User: The starting design is a 73-residue minibinder: QQQQQQQEKKKSAAALAAELEYLARKYKSPQMQFAARIALANFKANGGKQDLSKPIRFLRSYAEDNGFDDDDD
Its target is an FHA domain-containing protein from Cyanophyceae: MSELTLAWLEAGITKSYRISLTMTRIGRDPARCDLVLTHPTVSGLHVVIYFDPQKQSFWIRNMRESNPPVIDGQRLLSGEVELKINSAIALGQQILQVTTIEIDPPSQAPISRNPDHVYGLQCPNLKCAKISSYERITLVCPWCGTSLAGAASSILPSQSVL

Structure prediction before any mutation:
Amino acid sequence: MSELTLAWLEAGITKSYRISLTMTRIGRDPARCDLVLTHPTVSGLHVVIYFDPQKQSFWIRNMRESNPPVIDGQRLLSGEVELKINSAIALGQQILQVTTIEIDPPSQAPISRNPDHVYGLQCPNLKCAKISSYERITLVCPWCGTSLAGAASSILPSQSVL
Amino acid sequence: QQQQQQQEKKKSAAALAAELEYLARKYKSPQMQFAARIALANFKANGGKQDLSKPIRFLRSYAEDNGFDDDDD
Repeated sequence: MSELTLAWLEAGITKSYRISLTMTRIGRDPARCDLVLTHPTVSGLHVVIYFDPQKQSFWIRNMRESNPPVIDGQRLLSGEVELKINSAIALGQQILQVTTIEIDPPSQAPISRNPDHVYGLQCPNLKCAKISSYERITLVCPWCGTSLAGAASSILPSQSVL
Repeated sequence: QQQQQQQEKKKSAAALAAELEYLARKYKSPQMQFAARIALANFKANGGKQDLSKPIRFLRSYAEDNGFDDDDD
């Protein structure tokens, strides 16, 4: 399982968080985020960190139109950028550092997947319509914040189509 | 000559590390000091191969964005 560790300072205490989920939402809002930060300058749902299995690397996506994250000294106004060891992230005045990245080799499990299909929970926001993993069915869309609790189920992978 | 090249390499890394520490201390920011410490620790853990100019650029941008201006500049 691939993992990324973040470290930050909160009220004089060093905190760390190990990201091992496919997607991790980061911000001040505990209802929308997996990693909840306390600094008042952090946006509610500020960014998402996710693992891209095709590129075998971790990426960070901006979720805000204002208060964009700063990654290694560059404002990420829209879209996403790859995170590497030593990447520095500013969410408002809160600095987070990527201290470790561990990439496991892709699993060669006997799961046969049709590469033309994308599987998961589709965001019910028609302007977003992005697909999240099934483990997030009780959460919100990491791209737009819409609740996934009412999302239409996506097609499951078919391994026995002959 | 080999020793001189190694010393020049260490001086370059030491110069970048000193600049990083200077930026962190210049503004008396616990956040910047923490970020500098982590970046230096990761740099050392990777055999001094990582580019310290990125953490420096980050801290300069952070200081500007947060209004950390002083007369020493």
How does the binder sit?

Advisor: Helices 3 and 4 lie against the target's strands and neighboring loops. On helix 3, Q31 hydrogen-bonds to target Q94 and the backbone of L9 and I95. Binder F34 covers target A7, W8, L9 and T14, while binder A35 and I38 meet the strand bearing I95 and Q97. Binder N42 and Q50 hydrogen-bond to target N86.

On helix 4, F58 rests against target D72, A88, I89, A90 and I95. Binder Y62 and N66 hydrogen-bond to target Q93, and binder D65 forms a salt bridge with target R75. All structures and outcomes here are computed, not measured.

User: What happens with Q31M, A35V and Q50E together?

Advisor: Predicted affinity decreases sharply. The mutant cannot be placed reliably, so its contacts are unknown. Methionine lacks the hydrogen-bonding amide of Q31, valine adds bulk beside target I95, and glutamate puts a charge near target N86. Any of these could contribute.

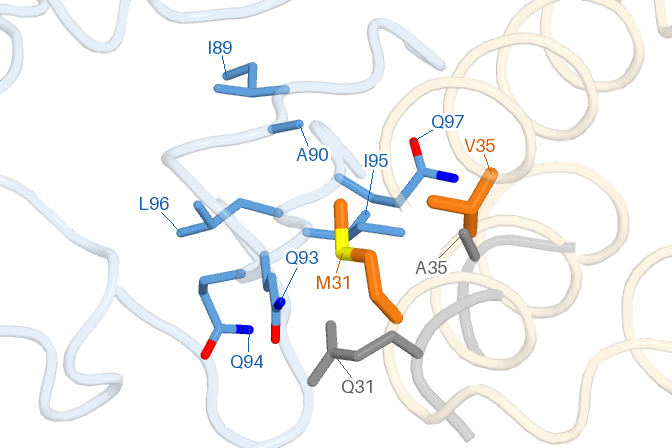
Q31M and A35V laid onto the earlier pose near target Q94, I95 and Q97, with old side chains gray, new ones orange and target residues blue. Throughout, dashed lines are the polar contacts of just the one model drawn; the text counts only contacts that most of the models share.

User: And Q31M alone?

Advisor: Again, predicted affinity decreases greatly, and no dependable pose emerges. Methionine is close to glutamine in size, which suggests that the amide's hydrogen bonds to the target matter more than filling the space.

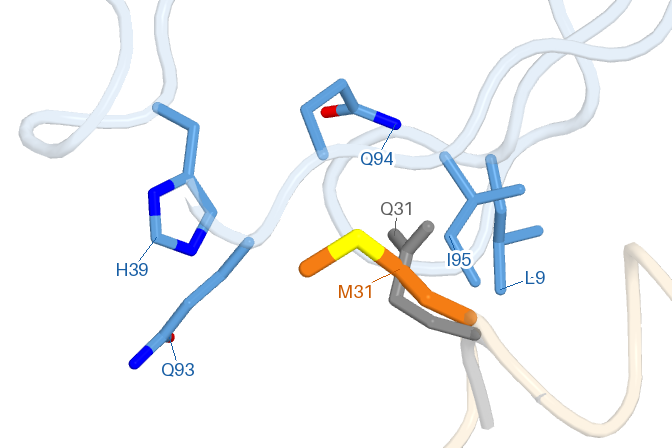
Q31M laid onto the earlier pose, near target L9, Q94 and I95.

User: What does S61P do?

Advisor: It brings a large decrease in predicted affinity. Binder S61 only grazes target G73, yet the mutant has no convincing placement. Proline lacks a backbone amide hydrogen and probably distorts helix 4 right beside Y62.

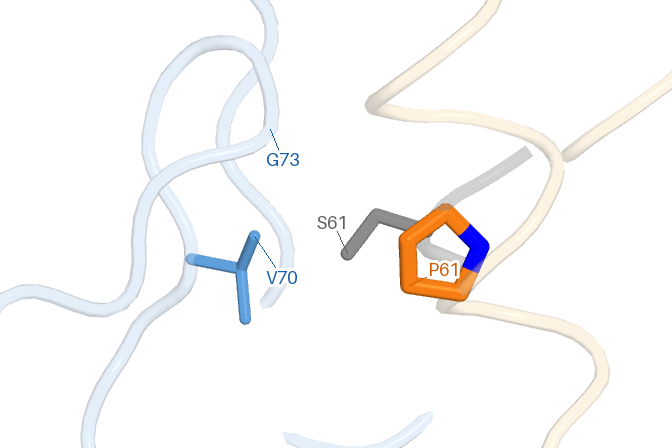
S61P near target V70 and G73.

User: How about M32L?

Advisor: Predicted affinity decreases. Both side chains at this helix 3 position only brush target I95, so the contacts do not explain the loss.

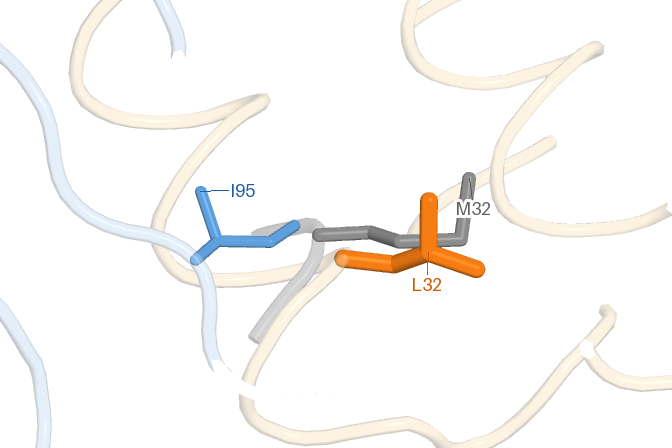
M32L beside target I95.

User: What follows from F58S?

Advisor: This swap decreases predicted affinity. The ring spans a largely hydrophobic target patch at A88, I89, A90 and I95, whereas serine keeps only the contact with target D72. New contacts elsewhere, with target I85 and N86, apparently cannot make up for uncovering that patch.

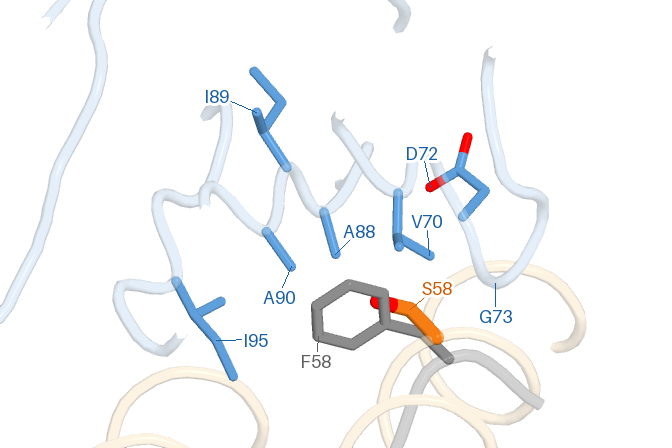
F58S with target D72, A88, I89, A90 and I95.

User: And N46Y?

Advisor: Predicted affinity decreases here too. N46, on helix 3, has no lasting target contact, while tyrosine reaches target I85, as binder N42 and Q50 now do. These added contacts leave the decline unexplained.

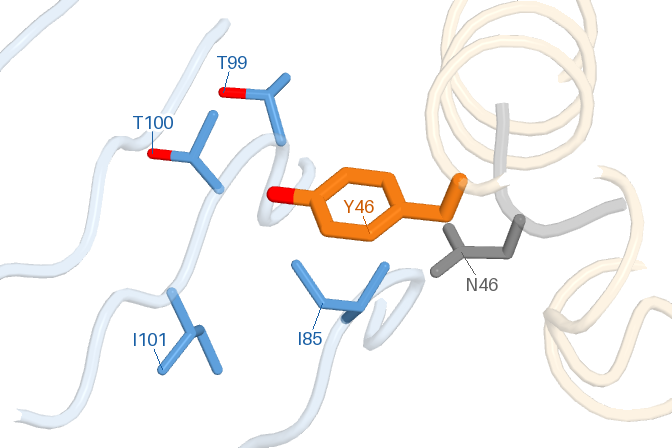
N46Y near target I85, T99 and I101.

User: How does the mutant with A35S, F58V and L59M fare?

Advisor: Its predicted affinity decreases steeply, and its position on the target is uncertain. Serine adds polarity beside target I95, valine is much smaller than the ring it replaces, and L59, with no regular target contact, may support the binder's fold. Their effects cannot be separated.

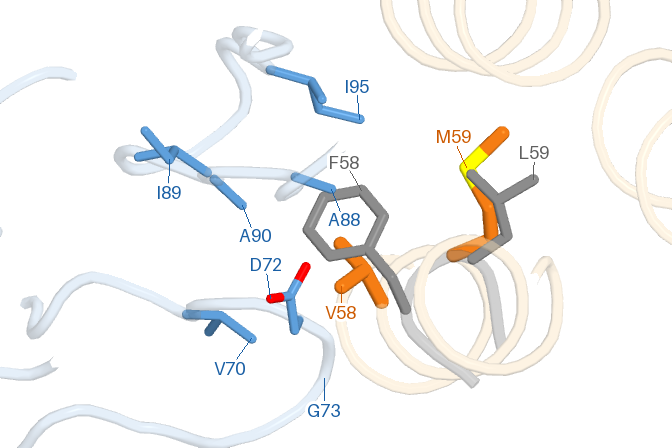
F58V and L59M near target D72, A88, A90 and I95.

User: What about Q31S?

Advisor: Predicted affinity decreases sharply, with no trustworthy pose. Serine can hydrogen-bond, but is probably too short to bridge the backbone of target L9 and I95. Taken with Q31M, this suggests the site needs both glutamine's reach and its polar tip.

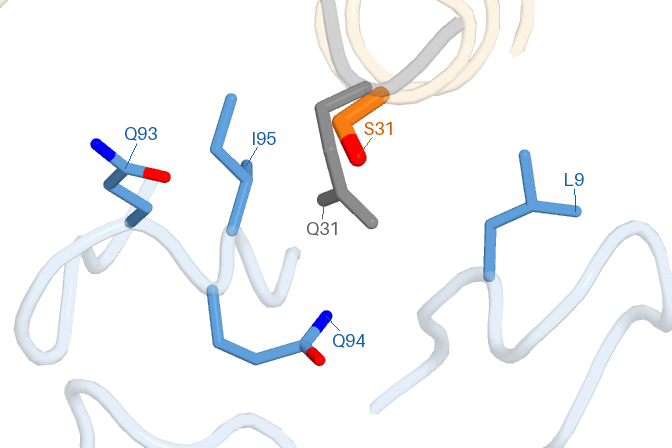
Q31S with target L9, Q94 and I95.

User: What is the effect of D73Q?

Advisor: Predicted affinity is essentially unchanged. Neither residue at the binder's C-terminus engages the target consistently, so this charge seems unimportant. The starting design remains the current lead.

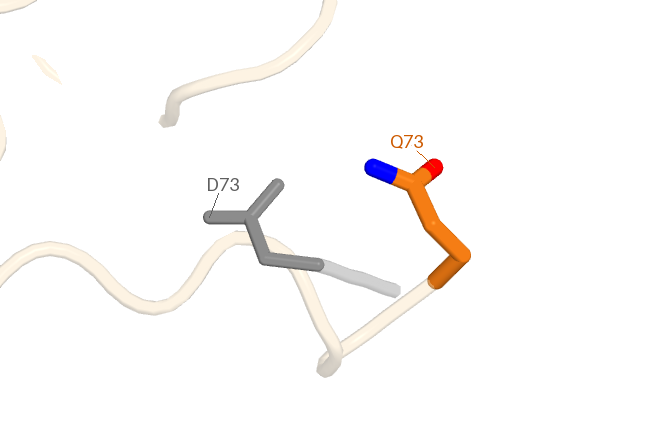
D73Q with the old binder laid onto the new pose and no target residue close enough to draw.

User: And N42S, F43I and L59G together?

Advisor: They greatly decrease predicted affinity, leaving no reliable model of the complex. Serine may fall short of target N86, which N42 hydrogen-bonds to. Binder F43 and L59 make no sustained target contact, but shrinking them could loosen the helices that present the interface.

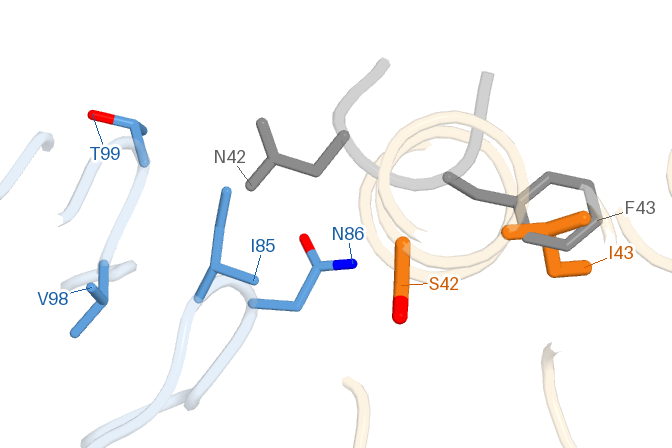
N42S and F43I laid onto the earlier pose, near target I85, N86 and T99.

User: What does P55N do?

Advisor: Predicted affinity increases greatly, and this mutant becomes the current lead. The proline on helix 4 has no stable target contact, whereas asparagine hydrogen-bonds to the backbone of target N86. The backbone of binder A39 also gains a hydrogen bond to that residue. Tying both helices to one spot plausibly explains the gain, though removing proline may also help.

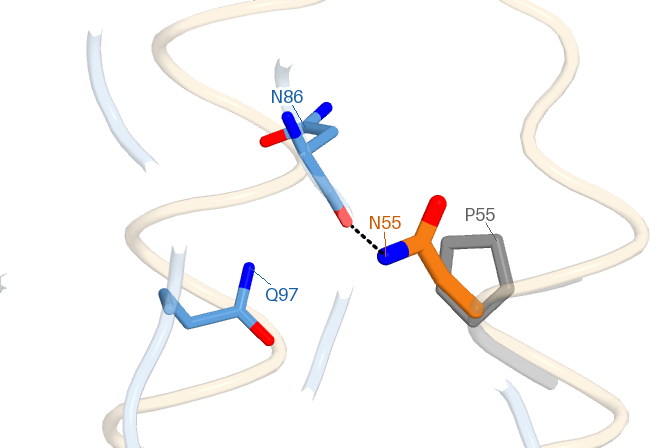
P55N with target N86 and Q97.

User: On that lead, what about I38T, Q50H and F58V?

Advisor: There is a large decrease in predicted affinity. Threonine still meets target Q97, but histidine trades the hydrogen bond to target N86 for contact with I85. Valine keeps target D72 and A88 while losing G73, I89, A90 and I95. That echoes F58S, although no swap is isolated here.

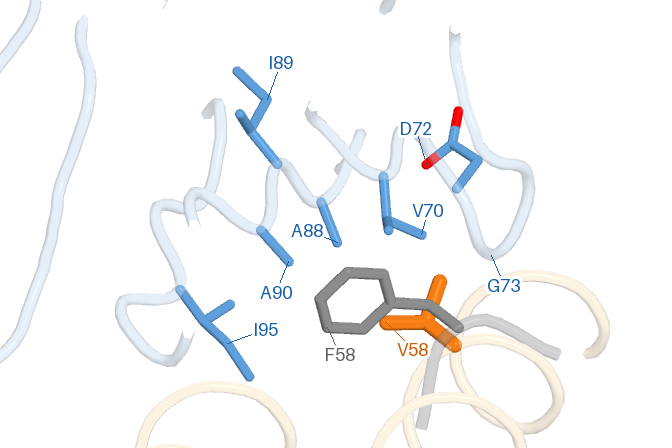
F58V with target D72, A88, I89, A90 and I95.

User: How does M32I compare?

Advisor: Predicted affinity stays about level, so the swap is not kept. Like methionine, isoleucine only skims target I95. Binder F58 gains contact with target V70, while binder S61 loses target G73. Why leucine fares worse at this position is unclear.

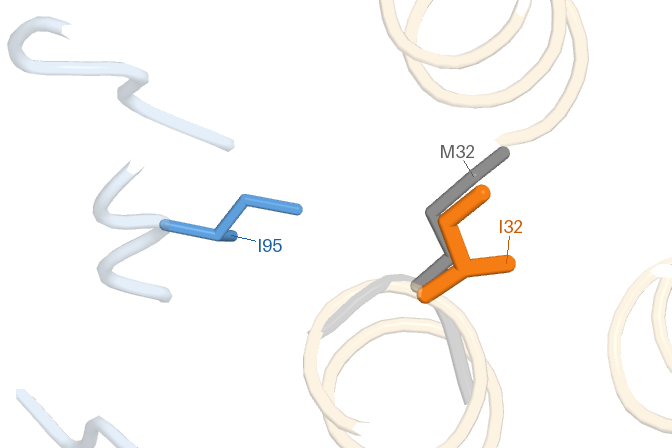
M32I beside target I95.

User: What happens with P30M, K54G and F58M?

Advisor: Predicted affinity increases, and all three join P55N in the current lead. On helix 3, M30 settles against target L9, which proline hardly reaches. G54 gives up most of lysine's contact with target D72. M58 loses target I95 but adds V70 and I71, perhaps because a flexible chain follows that loop better than a rigid ring. This mutant alone cannot assign the credit.

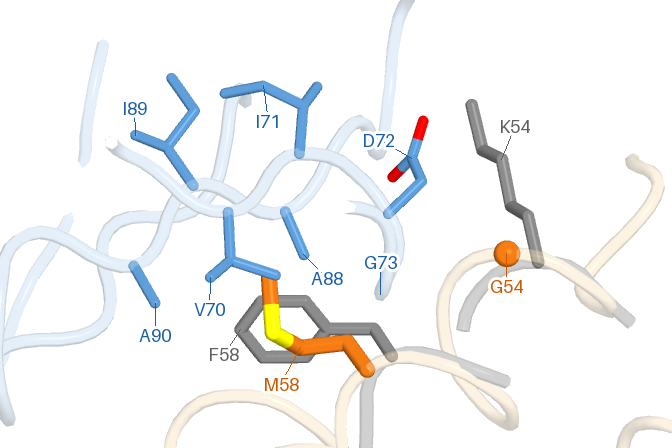
F58M and K54G near target V70, I71, D72 and G73.

User: And Q3H, Q50M and D65E?

Advisor: They leave predicted affinity about the same and are not carried forward. Binder position 3 stays out of the interface. M50 replaces the hydrogen bond to target N86 with packing against I85 and N86, while E65 loses the salt bridge and only brushes target R75. These effects may be small or may cancel.

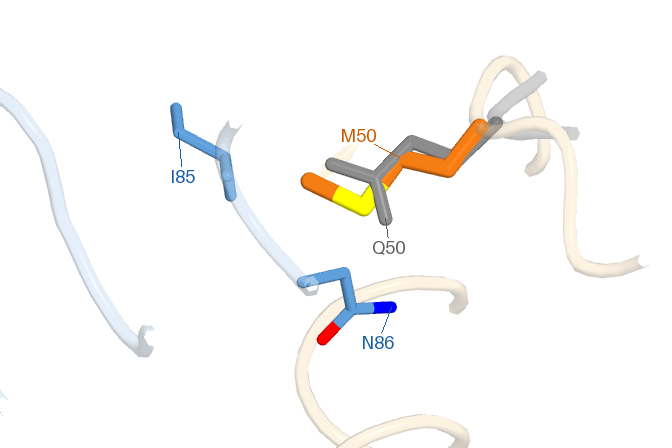
Q50M beside target I85 and N86.

User: What about D65E by itself?

Advisor: Predicted affinity holds steady, and the current lead keeps D65. This time glutamate preserves the salt bridge to target R75, so either acidic side chain appears to suit the position.

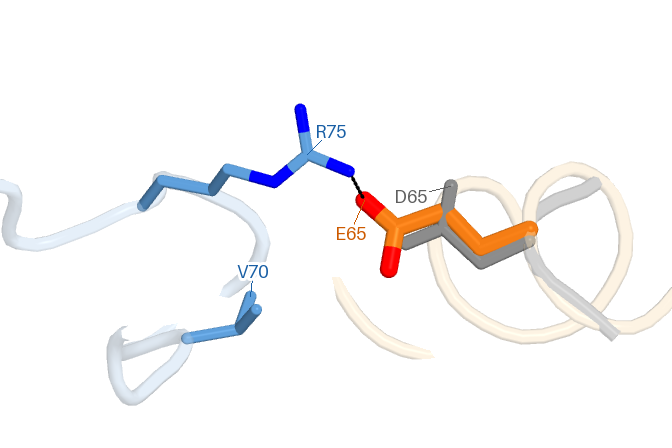
D65E with target V70 and R75.

User: How do A35F, A39Q and S61R fare together?

Advisor: Predicted affinity decreases markedly. F35 adds contact with target A88, Q39 hydrogen-bonds to target Q97, and R61 bonds to the backbone of target G73. However, binder N42 and N55 lose their hydrogen bonds to the target backbone at T99 and N86, and binder M58 loses target I71. The bulkier residues may wedge the helices away, and R61 may be repelled by nearby target R75.

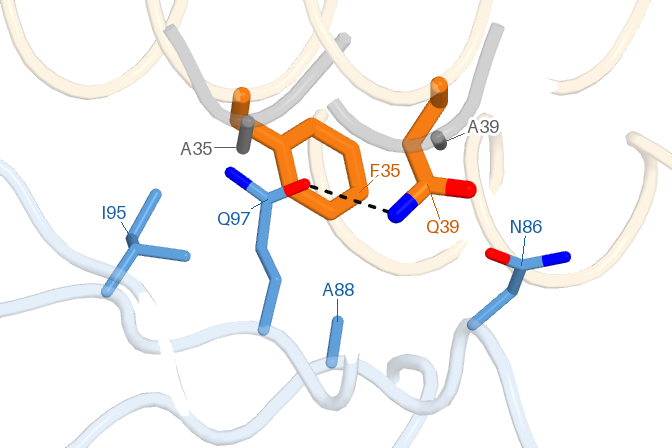
A35F and A39Q with target N86, A88, I95 and Q97.

User: What about A35R, N55G and D65S?

Advisor: This combination decreases predicted affinity severely, and no credible pose remains. Arginine may crowd the space where alanine meets target I95 and Q97. Glycine removes the side chain that bonds to target N86, and serine removes the charge paired with target R75.

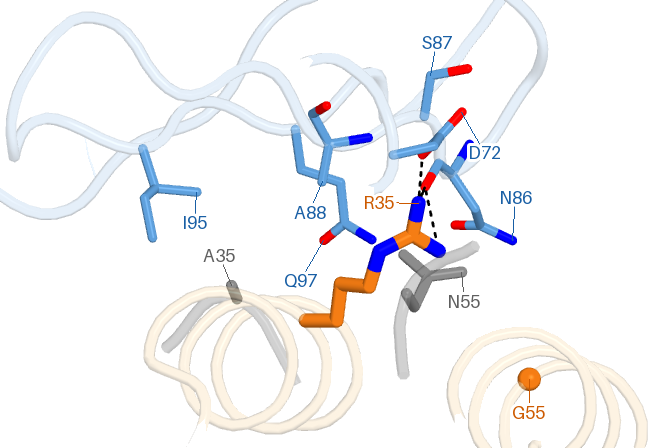
A35R and N55G near target N86, I95 and Q97.

User: And M58F?

Advisor: Predicted affinity decreases, so M58 stays. Restoring phenylalanine regains target I95 but gives up V70 and I71. This isolates position 58: methionine is favored in this background, probably for its fit against that target loop.

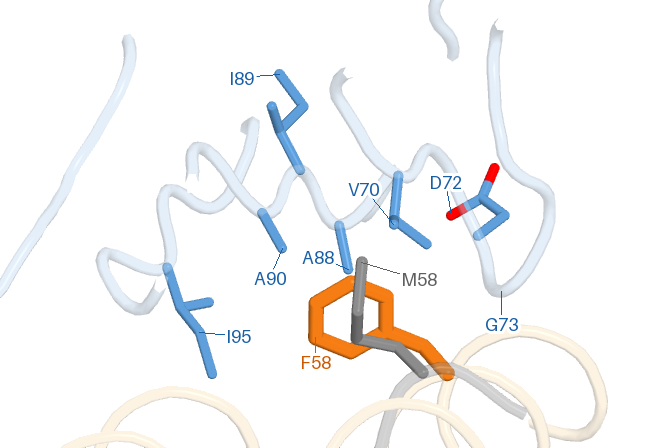
M58F with target V70, D72, A88, A90 and I95.

User: Which design is best overall?

Advisor: The one carrying P30M, K54G, P55N and F58M. Its predicted affinity is far above the starting design's, and its interface is modelled with confidence.
Its sequence is: QQQQQQQEKKKSAAALAAELEYLARKYKSMQMQFAARIALANFKANGGKQDLSGNIRMLRSYAEDNGFDDDDD

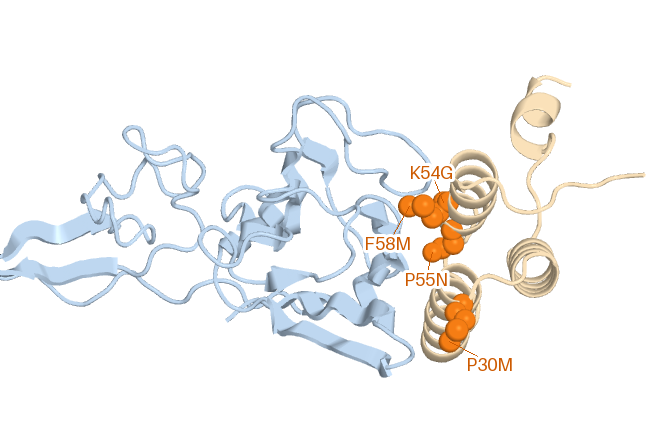
The final complex, with the target pale blue, the binder pale orange and side chains that differ from the start as orange spheres.

User: What does this target want from a binder?

Advisor: The predictions favor amides that reach the target's backbone: glutamine at binder position 31 for target L9 and I95, and asparagine at binder position 55 for target N86. Position 58 does best with a sizeable hydrophobic side chain, preferably methionine in the final background, spanning target V70 to G73 and A88 to A90.

Around these, the best model keeps binder M30, F34, a small A35 and I38 against the target's strands, binder N42 and Q50 at target N86, and binder Y62 and N66 at target Q93, though none is tested alone. Either acid at binder position 65 can pair with target R75.

The predictions disfavor losing the amide at 31, shrinking 58 and putting proline at 61. Less certainly, since the evidence comes from combined swaps, they disfavor bulk at 35, positive charge near target R75 and disturbing binder L59.